# Fitting an antibody to a bacterial aspartic protease

An exposed stretch of β-strand presents a mixed chemical problem: aromatic and aliphatic side chains lie beside charged and polar ones, and a binder must cover the greasy groups without leaving the polar ones short of partners. Here an antibody Fv faces such a site, made of strands and adjoining loops, on a bacterial clan AA aspartic protease. Binding has not been measured, and every structure and effect below is a computational prediction.

Target sequence: MMTGVVNAALEASLRLSVEDTHGQVHEVEVILDTGFNGFLPLSSTVIGTLGLPWLYRQQGQLADGNLRVLDVFAASILWDGQRRTVEVEALDAQPLIGMALMRGYELRVHVQPGGVVTIAAVP

Starting design: VH: QVQLVQSGAEVKKPGASVKVSCKASGYTFIFIVIHWVRQAPGQGLEWMGYILIAYGYTKYNEKFKGKATMTSDTSASTAYMELSSLRSDDTAVYYCARRSDSSGGLAYWGQGTTVTVSS VL: DIVMTQSPSTLSASVGDRVTITCKASQSVYKYLAWYQQKPGKAPKLLISDATNLASGVPSRFSGSGSGTEFTLTISSLQPDDFATYFCQQYAQLPLTFGQGTKLEIK

Co-folded model of the target and the binder:
Amino acid sequence: MMTGVVNAALEASLRLSVEDTHGQVHEVEVILDTGFNGFLPLSSTVIGTLGLPWLYRQQGQLADGNLRVLDVFAASILWDGQRRTVEVEALDAQPLIGMALMRGYELRVHVQPGGVVTIAAVP
Amino acid sequence: QVQLVQSGAEVKKPGASVKVSCKASGYTFIFIVIHWVRQAPGQGLEWMGYILIAYGYTKYNEKFKGKATMTSDTSASTAYMELSSLRSDDTAVYYCARRSDSSGGLAYWGQGTTVTVSS
Amino acid sequence: DIVMTQSPSTLSASVGDRVTITCKASQSVYKYLAWYQQKPGKAPKLLISDATNLASGVPSRFSGSGSGTEFTLTISSLQPDDFATYFCQQYAQLPLTFGQGTKLEIK
Repeated sequence: MMTGVVNAALEASLRLSVEDTHGQVHEVEVILDTGFNGFLPLSSTVIGTLGLPWLYRQQGQLADGNLRVLDVFAASILWDGQRRTVEVEALDAQPLIGMALMRGYELRVHVQPGGVVTIAAVP
Repeated sequence: QVQLVQSGAEVKKPGASVKVSCKASGYTFIFIVIHWVRQAPGQGLEWMGYILIAYGYTKYNEKFKGKATMTSDTSASTAYMELSSLRSDDTAVYYCARRSDSSGGLAYWGQGTTVTVSS
Repeated sequence: DIVMTQSPSTLSASVGDRVTITCKASQSVYKYLAWYQQKPGKAPKLLISDATNLASGVPSRFSGSGSGTEFTLTISSLQPDDFATYFCQQYAQLPLTFGQGTKLEIK
């Protein structure tokens, strides 16, 4: 089970452990976004600071309808006590956690500043 | 200095398998992505896939799924590629390569491993 | 898959000549194109990345241009060391694909 907190902007936040290029673990604050169906978009700054490995580039259509080229990286994260390798999209936005990463988990949010966020595996 | 060193040449019969190694050295970090590229005699270059050594994370060119299996040994900084059910048209030089830190271009190449499949 | 088509397949030239090699992509690869030089029995050597950026240690007589679907590699004054096979390669999407190669021979 993982826990987080609702911030003053009413965003469900979690601190996610991510391994850097030297094998050291860093915490990254991420916002849970049930409207995003991907895994873990991170900014180019965070990706660069952690030294995450570039994997490939993909062409895709963003929400604005424009065709864009996205760089894809890899990250090793700690998810529910387990090491997990996930693909990271380089997006110039705050770090997010999408529905693909949360697959198989129940999300509970007390929607108020300081409210508890709980992510637990579905039995 | 960045260096990729591959295993030596192999001669195999049809139906056999072969495992080629690629040892990466000269790095101080764990995130090494190794690409595999083949070149049949007198032919061009074909991308086969990549492996992230530290995590064993792979992507294959669909053309080589079922033929090639990529694995890694993180403690040895070594990528492996196994070719199964060898045929004469699998005769080629197999390269490992790594992109530059600043672009998608493959800046670092192993010396190549010649695999010859003959009866 | 993005098909990369090089022209010409073989090019004969003399030392001192200006040489151009063309690479066409079946769909836009934006600027995400590399050029490689390969000599017999050797691994390819990266010459140019991102269509125009000269790789470290590559002589300035090599240059690249283009974007989208059409790219050129130019050697401004051909040297004896430049007789080799040249490949373009796109990395705008998987699978990574190479051109069929252009063999540059001495005239």

The prefixes H: and L: mark the antibody's heavy and light chains, and residues without a prefix belong to the target. Numbering is sequential along each chain and follows no antibody scheme. Each mutant is made from the running best, initially the starting design, and compared with it.

## 1. H:I30P and H:F31H

Q: In CDR-H1, H:I30 grazes E19, D20, T21 and G23, while H:F31 lies against D20, T21, G51, L52 and P53. What do H:I30P and H:F31H do together?

A: Predicted affinity rises, and this mutant becomes the running best. H:P30 only brushes T21, H:H31 rests on T21 and P53, and H:Y55 loses its hydrogen bond to E19. The reduced contact does not explain the gain. Proline may stiffen the loop, or histidine may suit the partly polar surroundings, but neither substitution can be credited alone.

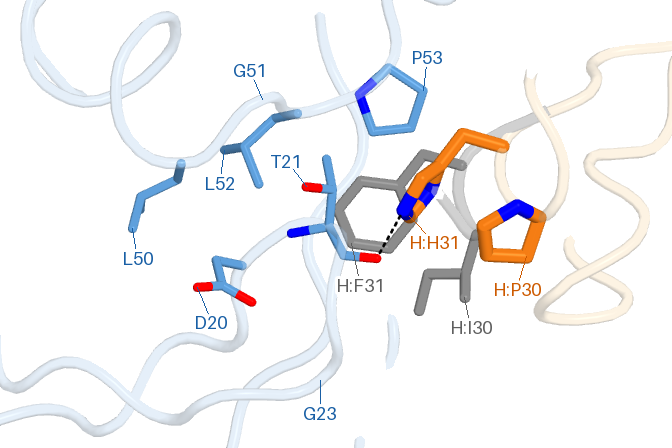
H:I30P and H:F31H, with old side chains in gray, new ones in orange, and target residues including D20, T21 and P53 in blue. Throughout, dashed lines are the polar contacts of just the one model drawn; the text counts only contacts that most of the models share.

## 2. H:L-chain position 94: L:L94P

Q: L:L94 in CDR-L3 leans against the ring of Y56. How does L:L94P fare?

A: The predicted loss is large, and leucine stays. The mutant cannot be placed reliably on the target. Proline shortens the side chain's reach and constrains the backbone, either of which could disturb the contact with Y56.

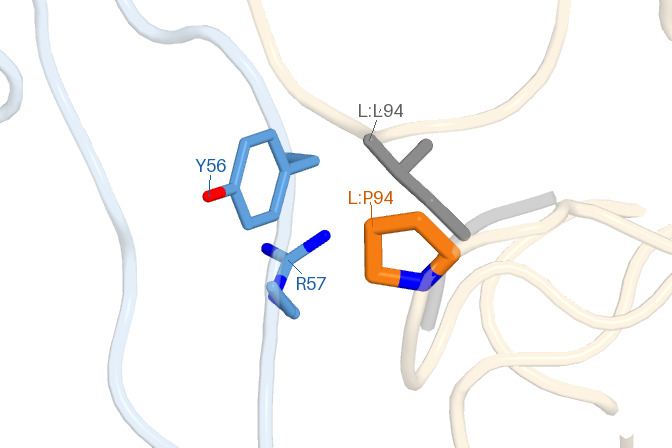
L:L94P beside target residues Y56 and R57.

## 3. H:R99K

Q: H:R99 in CDR-H3 lies against W54. What follows from H:R99K, which keeps the positive charge?

A: Predicted affinity falls steeply, so arginine is retained. No dependable binding mode emerges. Charge alone appears insufficient, perhaps because arginine's flat guanidinium group can cover an indole ring in a way that lysine's amine cannot.

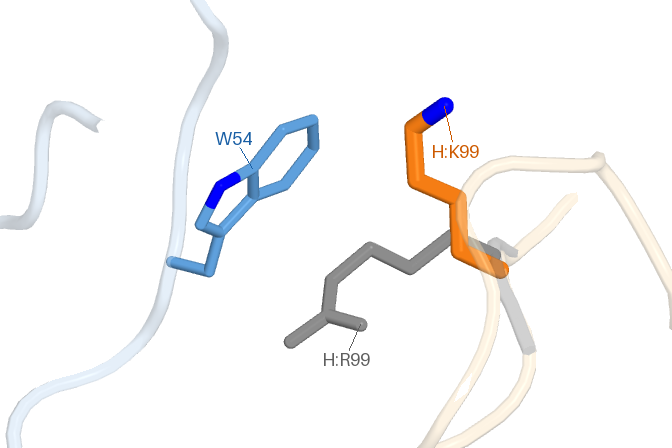
H:R99K near target W54, with the mutant superimposed on the earlier design's pose.

## 4. H:L52V and L:L94Y

Q: H:L52 in CDR-H2 touches P53, and L:L94 touches Y56. What is the combined effect of H:L52V and L:L94Y?

A: The pair is predicted to be strongly deleterious and is set aside. The geometry of the complex is uncertain. Valine may be too short or tyrosine too bulky, and their effects cannot be separated.

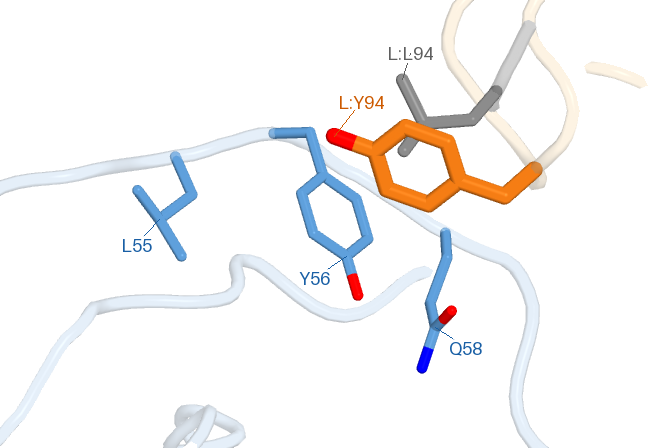
L:L94Y with target residues L55, Y56 and Q58.

## 5. H:R99M and L:Q93L

Q: H:R99 contacts W54, while L:Q93 in CDR-L3 sits against Q58. What happens when H:R99M and L:Q93L make both nonpolar?

A: The predicted effect is strongly negative, and neither substitution is kept. The new contacts cannot be assigned with confidence. Removing the guanidinium group may matter, as mutant 3 suggests, but losing the glutamine amide could also contribute.

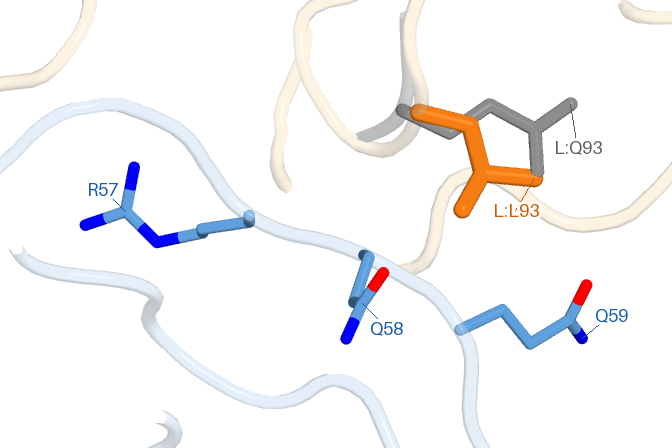
L:Q93L alongside target residues R57, Q58 and Q59.

## 6. H:G104V

Q: H:G104 in CDR-H3 makes only glancing contact with W54 and R57. What does adding a side chain through H:G104V do?

A: It is predicted to be neutral, and the running best keeps glycine. Valine does settle against W54. The contacts do not show why this brings no gain, though backbone strain might offset the added packing.

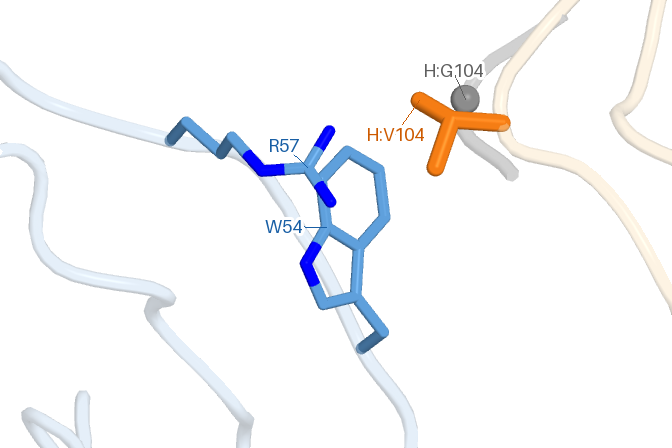
H:G104V with target residues W54 and R57.

## 7. L:Y91W

Q: L:Y91 in CDR-L3 just reaches R57. How does the larger ring of L:Y91W affect the design?

A: The substitution is expected to enhance affinity and is carried forward. L:W91 presses against W54, and its backbone forms a hydrogen bond to R57. The broader indole probably spans a gap to the target's tryptophan, burying nonpolar surface while positioning the loop for the polar contact.

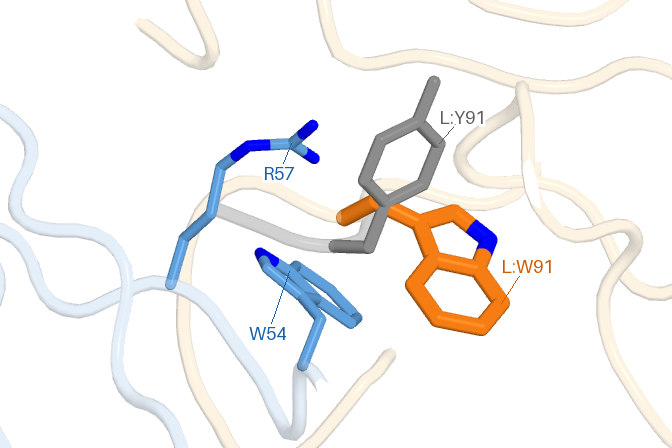
L:Y91W with target residues W54 and R57.

## 8. H:L52Y

Q: In the running best, H:L52 only skims P53 and A74. What comes of enlarging it with H:L52Y?

A: A large predicted loss results, and leucine remains. The model finds no convincing arrangement of the complex. Light contact need not mean spare room, and a rigid phenol ring may not fit where leucine does.

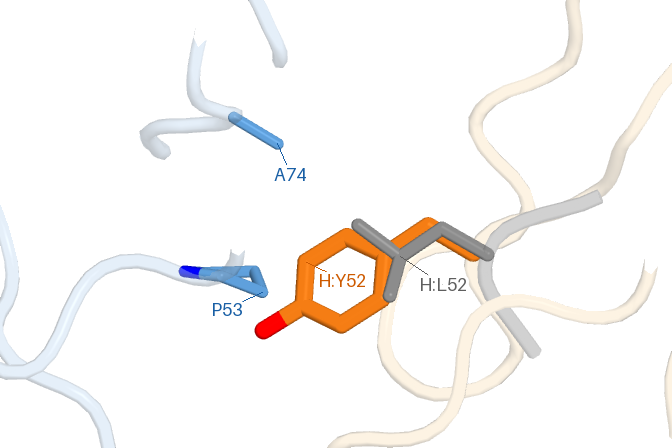
H:L52Y beside target residues P53 and A74.

## 9. L:Q93T

Q: L:Q93 now forms a hydrogen bond with Q59. What is the effect of L:Q93T, which keeps the position polar?

A: It is expected to reduce affinity sharply, so glutamine is kept. Threonine still touches Q59, but the hydrogen bond disappears. Its short, branched side chain probably cannot place a polar group as far out as glutamine does.

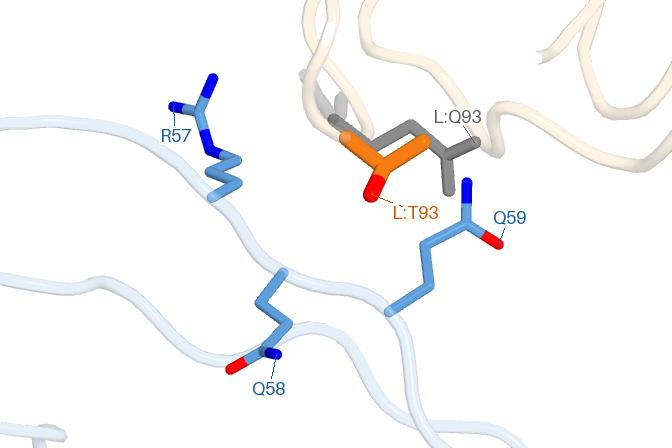
L:Q93T alongside target residues R57, Q58 and Q59.

## 10. L:L94S

Q: L:L94 still rests on Y56. What happens with the small, polar side chain of L:L94S?

A: Predicted affinity falls far below that of the running best, which is unchanged. The mutant has no trustworthy placement. Together with the proline result, this suggests that Y56 needs the nonpolar cover that leucine supplies.

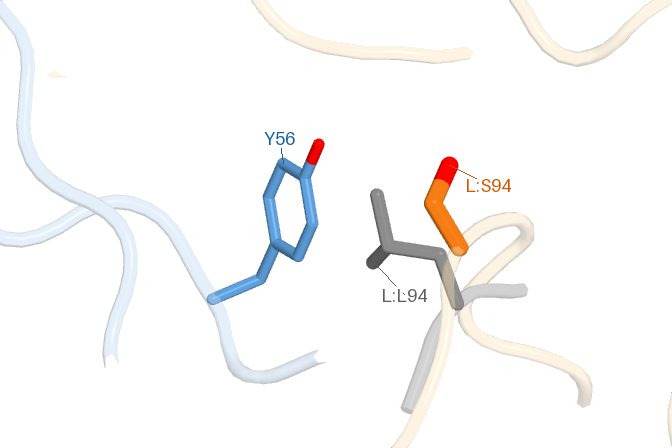
L:L94S next to target Y56.

## 11. H:Y57H

Q: H:Y57 in CDR-H2 lies across L55, T85 and E87 and hydrogen-bonds to E87. How does H:Y57H compare?

A: The predicted effect is positive, and the mutant becomes the running best. Histidine touches the same residues and also hydrogen-bonds to E87, so the contacts alone do not account for the difference. A compact ring with an NH donor may meet the carboxylate at a more comfortable distance.

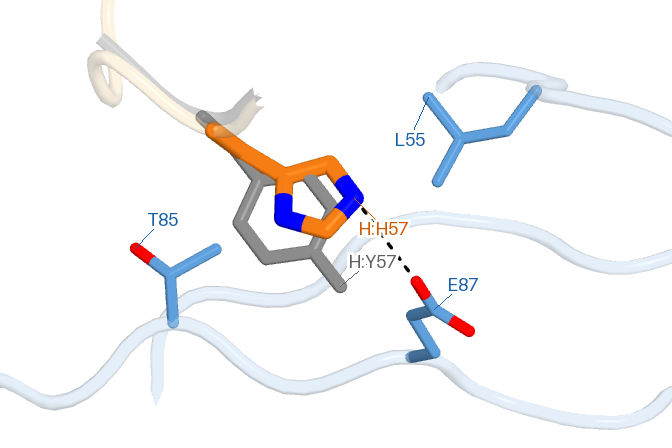
H:Y57H among target residues L55, T85 and E87.

## 12. H:Y50N

Q: H:Y50 in CDR-H2 covers L55 and Y56. What does H:Y50N, exchanging a ring for an amide, bring?

A: It brings a predicted loss, and tyrosine stays. Asparagine hydrogen-bonds to the backbone of L55, and H:L52 makes firmer contact with P53. These additions apparently fail to repay the lost aromatic packing on L55 and Y56.

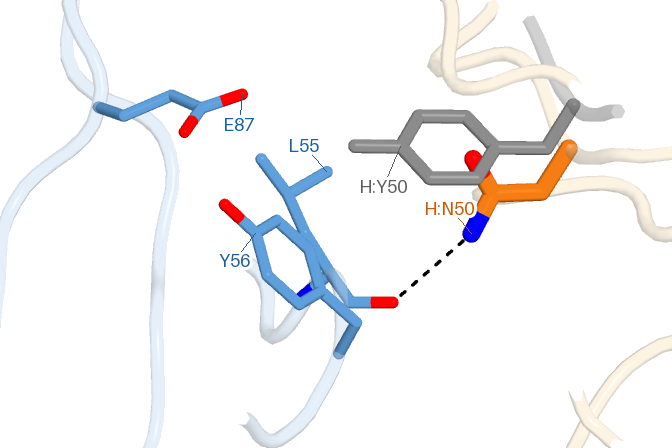
H:Y50N with target residues L55, Y56 and E87.

## 13. H:Y50I and H:L52K

Q: H:Y50 sits on L55 and Y56, while H:L52 lightly touches P53, L55 and A74. How do H:Y50I and H:L52K fare together?

A: The pair is expected to reduce affinity greatly and is dropped. Its position on the target is unresolved. Isoleucine may replace the ring poorly, or lysine may bring an unpaired charge into nonpolar surroundings, but this mutant cannot distinguish the two.

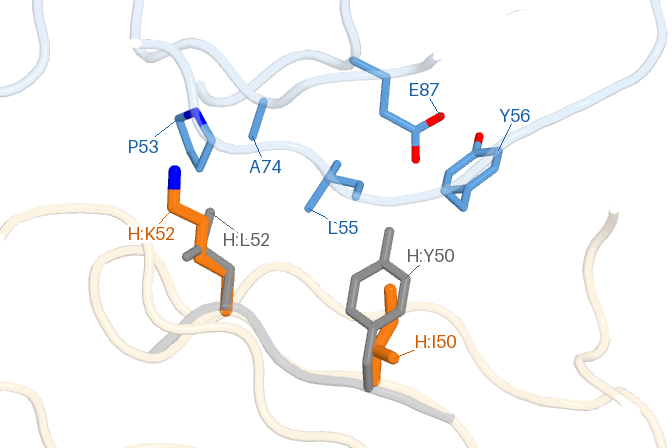
H:Y50I and H:L52K, overlaid on the earlier design's pose, near target residues P53, L55, Y56, A74 and E87.

## 14. H:H31Y

Q: H:H31 rests on T21 and P53 and now hydrogen-bonds to both the side chain and backbone of T21. What does H:H31Y change?

A: Predicted affinity stays about level, and histidine is retained. Tyrosine preserves the packing on T21 and P53 without the hydrogen bonds. Those bonds may therefore add little, perhaps because water competes for them.

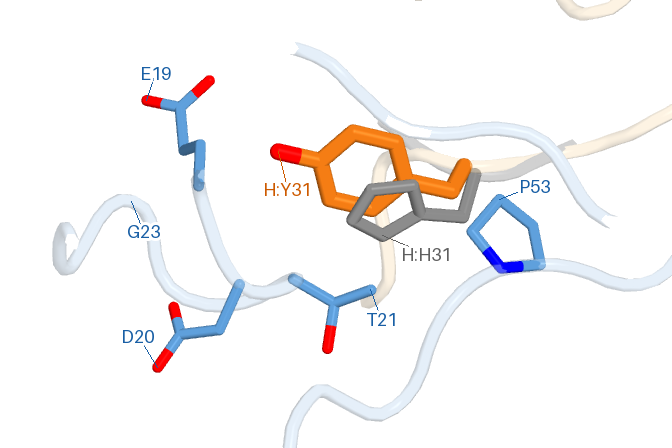
H:H31Y near target residues E19, D20, T21, G23 and P53.

## The resulting design

The best design overall is mutant 11, which carries H:I30P, H:F31H, H:Y57H and L:Y91W. Its predicted gain over the start is large, and its modelled interface is moderately confident.

Final design: VH: QVQLVQSGAEVKKPGASVKVSCKASGYTFPHIVIHWVRQAPGQGLEWMGYILIAYGHTKYNEKFKGKATMTSDTSASTAYMELSSLRSDDTAVYYCARRSDSSGGLAYWGQGTTVTVSS VL: DIVMTQSPSTLSASVGDRVTITCKASQSVYKYLAWYQQKPGKAPKLLISDATNLASGVPSRFSGSGSGTEFTLTISSLQPDDFATYFCQQWAQLPLTFGQGTKLEIK

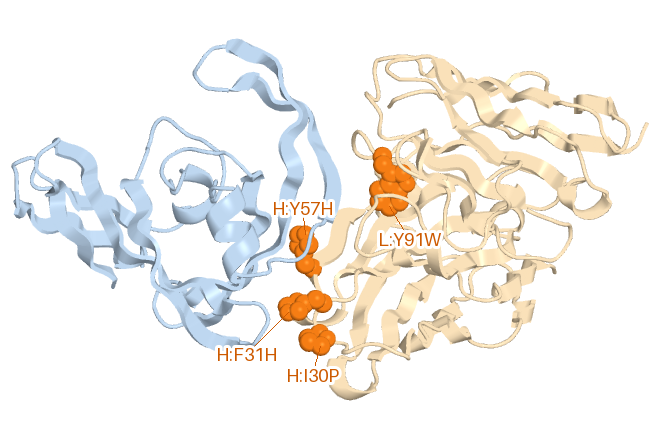
The whole final complex, with the target in pale blue, the binder in pale orange and side chains that differ from the start as orange spheres.

## What this target wants

The predictions favor a binder that covers W54, L55 and Y56 with well-matched side chains. Arginine at H:99 and tryptophan at L:91 meet W54, tyrosine at H:50 spans L55 and Y56, and leucine at L:94 rests on Y56.

Around this center they favor polar partners. Histidine at H:57 hydrogen-bonds to E87, and glutamine is preferred to threonine at L:93, although its bond to Q59 is not seen in every model. Histidine and tyrosine serve about equally at H:31, next to proline at H:30. Other modelled contacts are untested by substitution: H:K59 touches Y56 and forms a salt bridge with E87, H:Y55 covers S76 and T85, L:Y30 meets V69, and L:Y32 meets R57 and V69.

The predictions argue against lysine at H:99, proline or serine at L:94, tyrosine at H:52, and trading the H:50 ring for a small amide. On this surface, shape and reach appear to matter more than simply preserving a charge or adding a contact.